Researcher: The target is the ribosomal processing cysteine protease Prp from a Clostridiales bacterium.

Target sequence: MIRVFVQYGQDGLIREFAVKGHAGHGEAGRDIVCAAVSAVAQTAVIGLTDVVGICPKMVQKDGLLHCILPDGMSEREQAMAGTVLRTMFAGLKSIKCGYPNLLSIVEREVD

Starting binder: SRFDGFSEEDRAVLRRAGESMGRIFYRLLGDAERARERLREKFQKNFPGSFSPEIVDAFLDFAIEFLDEEARQ

Modelled complex:
Amino acid sequence: MIRVFVQYGQDGLIREFAVKGHAGHGEAGRDIVCAAVSAVAQTAVIGLTDVVGICPKMVQKDGLLHCILPDGMSEREQAMAGTVLRTMFAGLKSIKCGYPNLLSIVEREVD
Amino acid sequence: SRFDGFSEEDRAVLRRAGESMGRIFYRLLGDAERARERLREKFQKNFPGSFSPEIVDAFLDFAIEFLDEEARQ
């Protein structure tokens, strides 16, 4: 099972996400569902670093991708990062719609 | 086509992911042609190497297909 975690900030924007695990579909490197989730999440990270120009805190190893937005972003950077991550999350939900038993999505809000 | 080696179910997931990838860059750049060029340039360089080139190329093809459709609208 692939686990997706999303943490919202006080402004209602996604501040942090993590993707962990394997769908268990086929051989390693041939798990198309795992590849799809990784492709969407990695594209979001590339958009943040290459287009928005911010440097999130990142861990990428052992079936984990964990991304935390930096502090001190400008209003423009926050809007662009928000667009990237909301679009990424919609893509992950779309994949879950096709494979509901292979993805678990958890959203956390600020208390 | 490049997609002949994938089942219908696998093509569906490739399309969902590819469209999301394309949409991320389209919304960031506001221009389908620029989104296509930037995504092609950066994605292969930064994609985890644990997946086959065939799968990686398929994601890009679906993302490009989405962006080509957006350019026509």

Modeller: Every structure and outcome here comes from computation, with no affinity measured.

Researcher: Are I24T, R27L and L29R in the binder harmful or helpful?

Modeller: Very harmful, in the prediction. All lie in the binder's first helix. Ile24 rests against target Thr43, Ala44, Thr87 and Met88, whereas the smaller, more polar threonine keeps only Thr43. Leu27 cannot make arginine's hydrogen bond to target Thr87, and Arg29 gives up leucine's contact with Val51. Lost hydrophobic packing is a plausible cause.

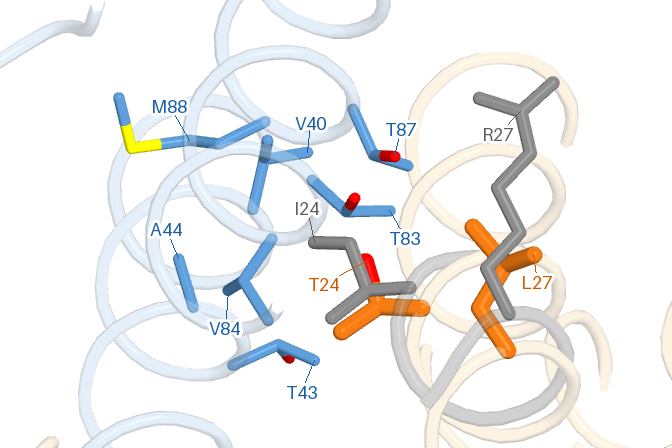
I24T and R27L near target Thr43, Thr87 and Met88, with old side chains gray, new ones orange and target residues blue. Only one of the repeated predictions is pictured each time, with dashes for its possible hydrogen bonds; only those that persist from model to model count as bonds in the text.

Researcher: Verdict on R23Q, L28V and F59Y?

Modeller: Predicted to be strongly detrimental. Binder Leu28 reaches target Gly47, Val51, Met80 and Val84, but the shorter valine misses Gly47 and Met80. Gln23 only grazes target Thr87. In the third helix, Tyr59 adds hydrogen bonds to the target backbone at Ile32 and Ala36 but leaves Ala39. The starting design remains the template.

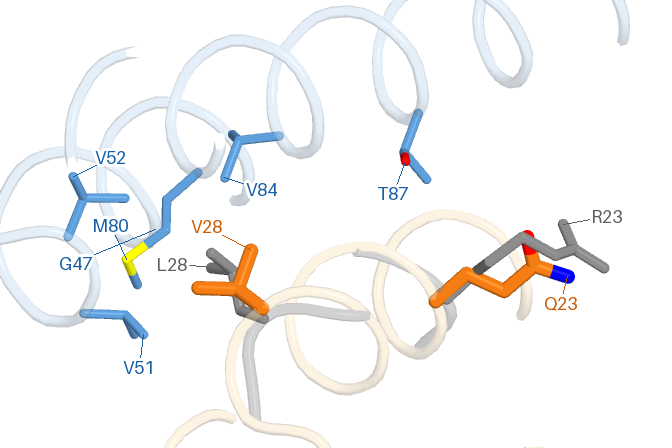
L28V and R23Q beside target Val51, Met80, Val84 and Thr87.

Researcher: Is the variant with R38A, F47L and F59Y better, worse or a tie?

Modeller: Far worse, as modelled. In the binder's second helix, Ala38 forfeits the salt bridge to target Asp50, and Leu47 loses phenylalanine's contact with Ala39. Tyr59 again bonds to the target backbone, this time keeping Ala39, yet the design still falls behind.

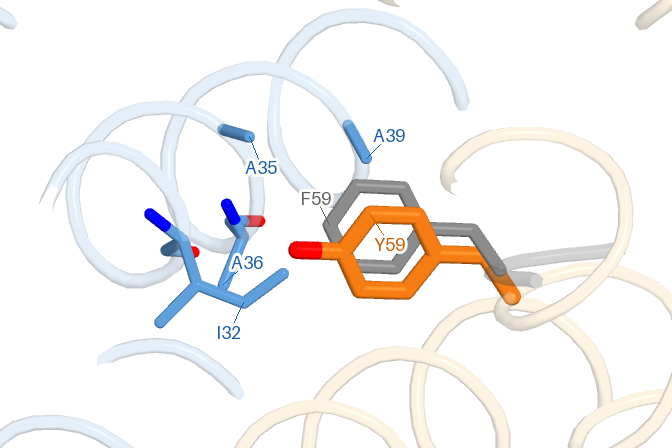
F59Y with target Ile32, Ala35, Ala36 and Ala39.

Researcher: Any binding benefit from R16F, R23L and I24V?

Modeller: None. They are a large predicted liability, and the binder cannot be placed reliably, so the new contacts are unknown. In the template, Arg16 hydrogen-bonds to target Ser94, which a phenylalanine side chain cannot do. Arg23 leans on target Thr87, and valine shortens the well-packed Ile24. Any of these might matter.

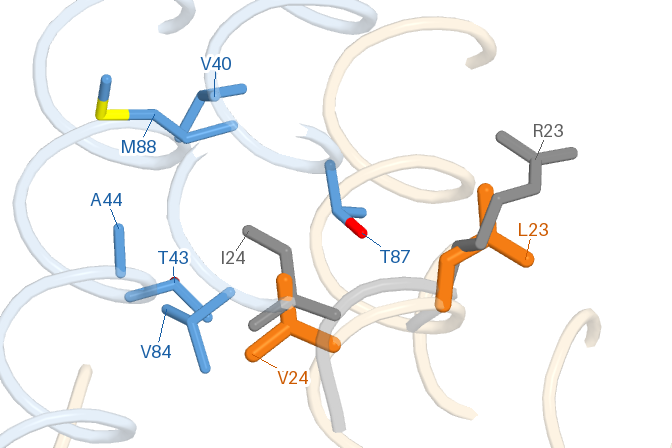
I24V and R23L near target Thr43, Ala44, Thr87 and Met88.

Researcher: Do V13T, K42L and S50Q harm or help?

Modeller: They help, by the prediction, and this design becomes the template. Thr13, similar in shape to valine, stays against target Ile32 and Tyr99. In the second helix, Leu42 gives up lysine's salt bridge to target Asp50 and lies against Thr43 and Ile46. In the following loop, Gln50 reaches a hydrogen bond with target Gln42, where serine had no lasting contact. Extra packing and the new bond may outweigh the lost charge pair, though the credit cannot be divided.

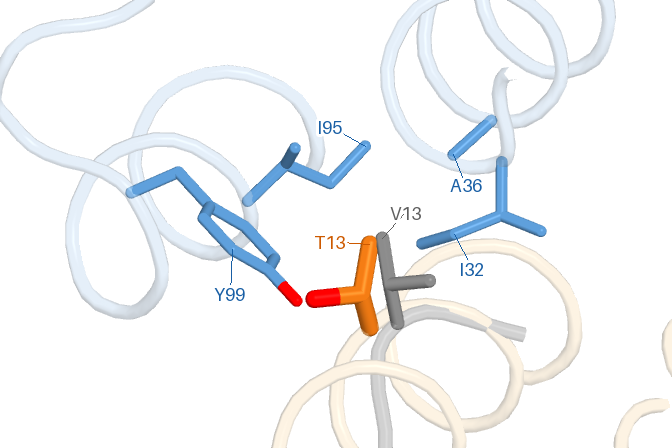
V13T beside target Ile32 and Tyr99.

Researcher: What's the verdict on S7L, T13E and I55L?

Modeller: Strongly detrimental in the model. Glu13 keeps target Tyr99 but loses Ile32, a nonpolar neighbour that probably suits a charge poorly. Leu55, branched differently from isoleucine, only brushes target Ile32 and Ala35. Leu7 drops a faint loop contact with Tyr99, and binder Asp10 loses its side-chain hydrogen bond to that tyrosine.

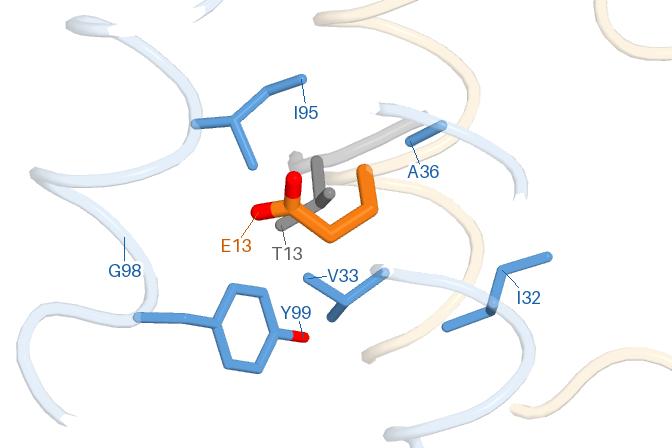
T13E among target Ile32, Ile95 and Tyr99.

Researcher: Better, worse or tie for A17Y, L42F and F59H?

Modeller: Predicted far worse, with no trustworthy binding arrangement. Binder Ala17 sits directly against target Ala36, so tyrosine may simply lack room. Phe42 also adds bulk, and His59 brings a polar ring to the surface formed by target Ala35, Ala36 and Ala39. These are inferences from the template.

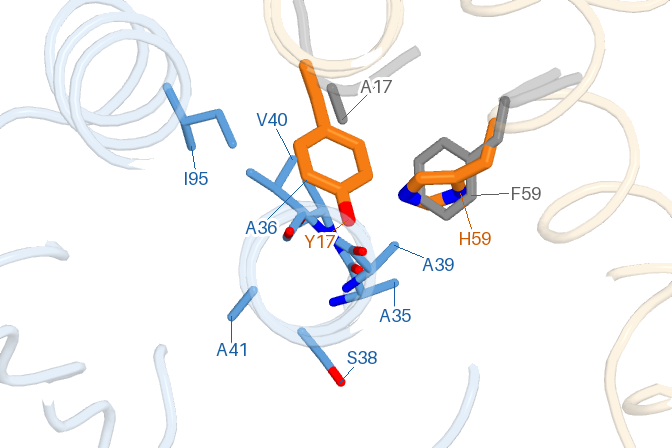
A17Y and F59H laid onto the template's pose, near target Ala35, Ala36 and Ala39.

Researcher: Does binding gain from I24H, R27I and Q50T?

Modeller: No, a large loss is expected. His24 keeps isoleucine's neighbours and adds hydrogen bonds to the target backbone at Val84 and Met88, but burying a polar ring there may be costly. Meanwhile, Ile27 loses the hydrogen bond to target Thr87, and Thr50 loses the one to Gln42.

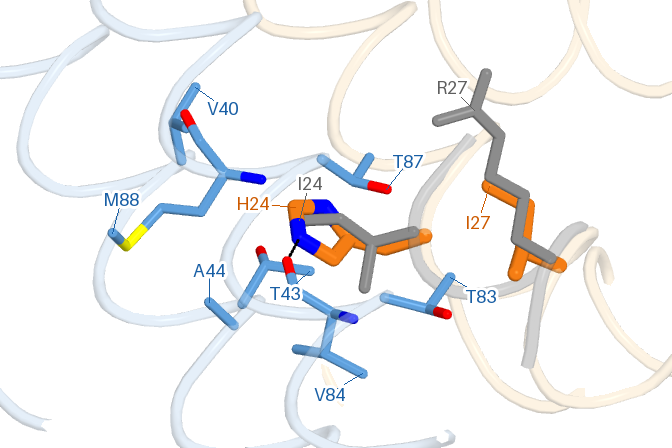
I24H and R27I facing target Thr83, Val84, Thr87 and Met88.

Researcher: Harmful or helpful: R38G, L42F and Q50A?

Modeller: Harmful, the prediction says. Phe42 retains target Thr43 and Ile46 and adds Gln42, but Ala50 cannot hydrogen-bond to that glutamine. Binder Arg38 only skims target Asp50 and Val51 in this template, so Gly38 sacrifices little contact, although glycine may loosen the second helix.

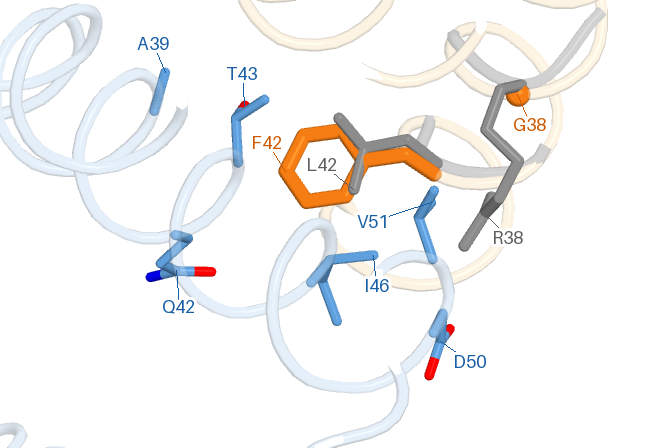
L42F and R38G near target Gln42, Thr43, Ile46 and Asp50.

Researcher: Your verdict on D10N, I24V and L28E?

Modeller: Severely detrimental as computed, and the binder's position is uncertain. Glu28 would bring a charge to the nonpolar patch of target Val51, Met80 and Val84. Val24 trims the neighbouring hydrophobic contact, while Asn10 removes the charge from a residue that hydrogen-bonds to target Tyr99.

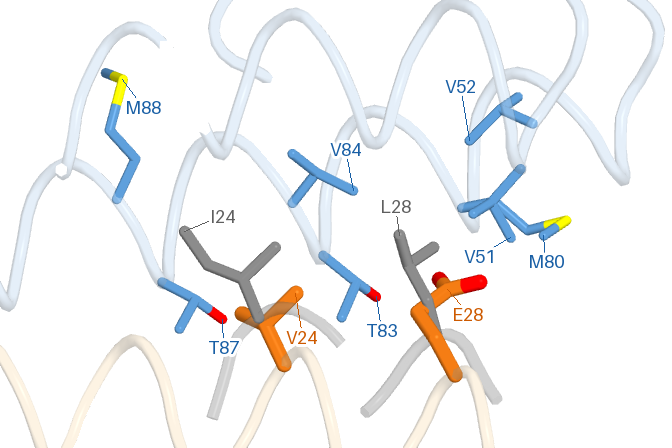
I24V and L28E overlaid on the template's pose, by target Val51, Met80, Val84 and Met88.

Researcher: How would you tag F25V, N46A and S52D: better, worse or tie?

Modeller: Worse, by prediction. Binder Phe25 spans target Thr43 and Val51, while valine hardly reaches Thr43. Ala46 exchanges target Ile46 for Gln42. In the loop, Asp52 gains a salt bridge to target Arg30 and a backbone hydrogen bond to Gly29, which apparently do not make up for the lost packing.

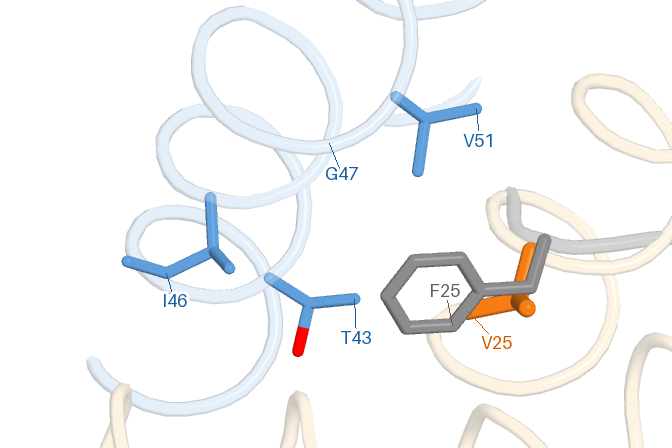
F25V opposite target Thr43, Gly47 and Val51.

Researcher: Any benefit from D10E, I24F and R38K?

Modeller: None, and the predicted setback is large. Glu10 stays against target Ile32 but loses aspartate's hydrogen bonds to Tyr99. Phe24 gains target Gly47 and Val84 while losing Met88, and nearby binder residues 20, 23 and 25 shed contacts, suggesting that the ring displaces the helix. Lys38 forms a salt bridge with target Asp50 without rescuing the design.

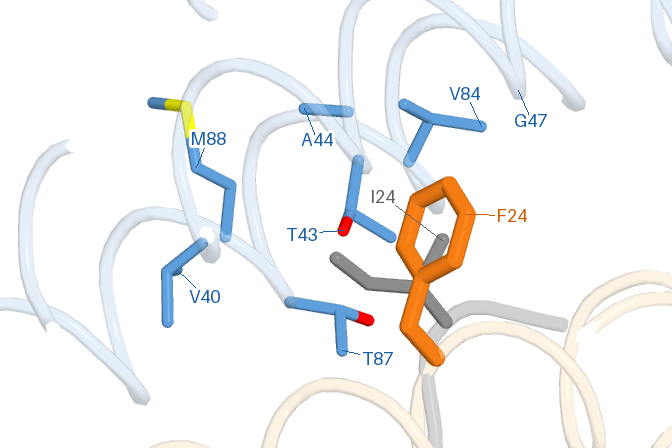
I24F among target Thr43, Gly47, Val84 and Met88.

Researcher: Would R27L, L42K and Q50S be harmful or helpful?

Modeller: Very harmful, according to the model. Lys42 restores the salt bridge to target Asp50 but leaves Thr43. Ser50 loses the hydrogen bond to target Gln42, and Leu27 touches Thr87 without bonding to it. Positions 42 and 50 revert to their starting residues, but Leu27 clouds any test of their value.

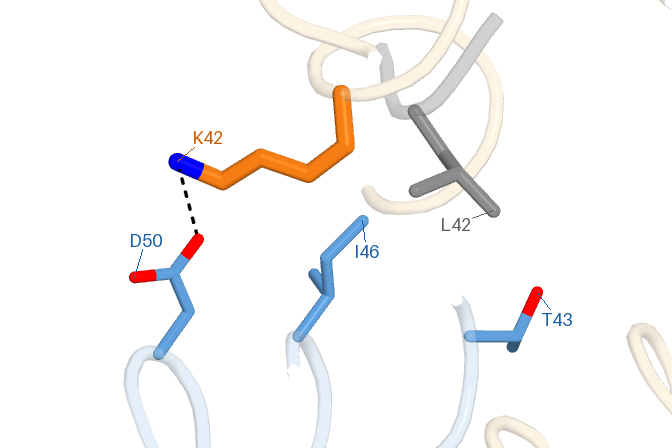
L42K beside target Thr43, Ile46 and Asp50.

Researcher: And the verdict on D10M, S20D and N46W?

Modeller: Detrimental, as predicted. Met10 touches target Ala28 and Ile32 but gives up the hydrogen bonds to Tyr99, although binder Thr13 picks one up. Asp20 places a charge against target Val40 and Gly91, where shedding water is probably costly. Trp46, for all its size, finds only the same partner as asparagine, target Ile46.

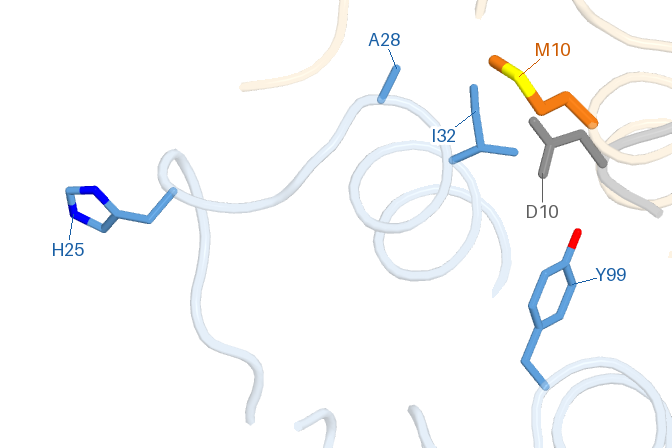
D10M near target His25, Ala28, Ile32 and Tyr99.

Researcher: Do S20A, N46H and F59M come out better, worse or tied?

Modeller: Better in the prediction, so this is the new template. Ala20 keeps target Val40, His46 keeps Ile46, and Met59 retains only Ala39 from phenylalanine's patch. Binder Ser52 gains a backbone hydrogen bond to target Gly29, and Ile55 meets Arg30. Alanine favors helices and suits a nonpolar neighbour, and flexible methionine may let the binder settle, but the contacts alone don't explain the gain.

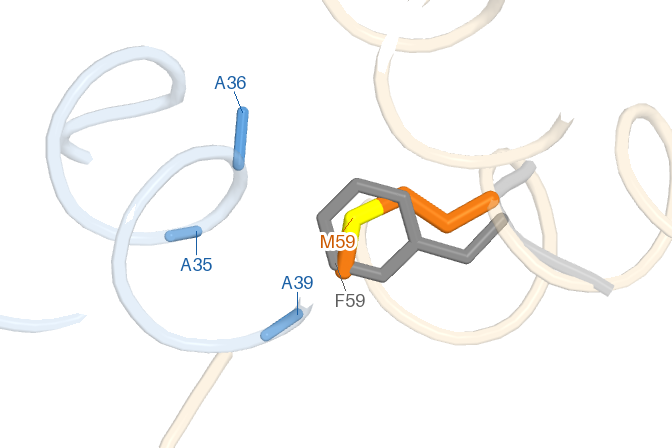
F59M alongside target Ala35, Ala36 and Ala39.

Researcher: Is there a binding benefit from R27E, P48S and S52A?

Modeller: No predicted benefit and no harm, so the template stays. Despite its reversed charge, Glu27 still touches target Thr83 and hydrogen-bonds to Thr87, suggesting that a polar partner matters more there than the sign of the charge. Loop position 48 has no lasting contact either way. Ala52 keeps the bond to target Gly29, which needs only backbone, and also touches Arg30.

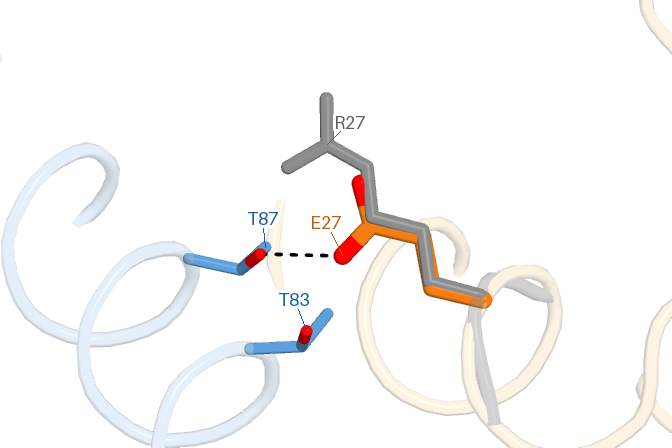
R27E next to target Thr83 and Thr87.

Researcher: Which design is best overall?

Modeller: The one carrying V13T, S20A, K42L, N46H, S50Q and F59M. It is predicted to be far better than the start, with a confidently modelled interface.

Its sequence: SRFDGFSEEDRATLRRAGEAMGRIFYRLLGDAERARERLRELFQKHFPGQFSPEIVDAMLDFAIEFLDEEARQ

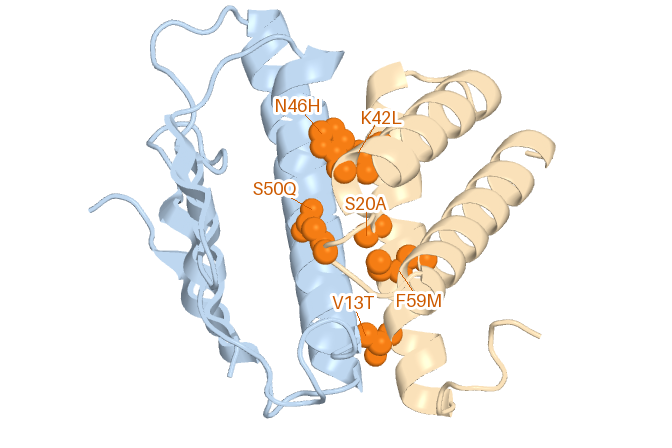
The whole final complex, with the target pale blue, the binder pale orange and side chains that differ from the start as orange spheres.

Researcher: What does this target want from a binder?

Modeller: The predictions favor a closely fitted, largely nonpolar first helix, though changes always come in groups and individual roles are inferred. Binder Ile24, Phe25 and Leu28 cover the target surface around Thr43, Val51, Val84 and Met88, with Met21 alongside. Every design replacing Ile24 fares far worse, whether the substitute is smaller, larger or polar. Small residues suit binder positions 17 and 20, opposite target Ala36 and Val40.

Hydrogen bonds appear useful at the edges: binder Asp10 to target Tyr99, a long polar residue at 27 to Thr87, and Gln50 to Gln42. The best design also sets Thr13 and Ile55 against target Ile32, Leu42 and His46 against Ile46, and Met59 against Ala39.

The predictions argue against charges at binder positions 13, 20 and 28, bulk at 17, and shorter side chains at 25 and 28. They also discourage giving up fitted hydrophobic contacts in a design just to gain a salt bridge or backbone hydrogen bond.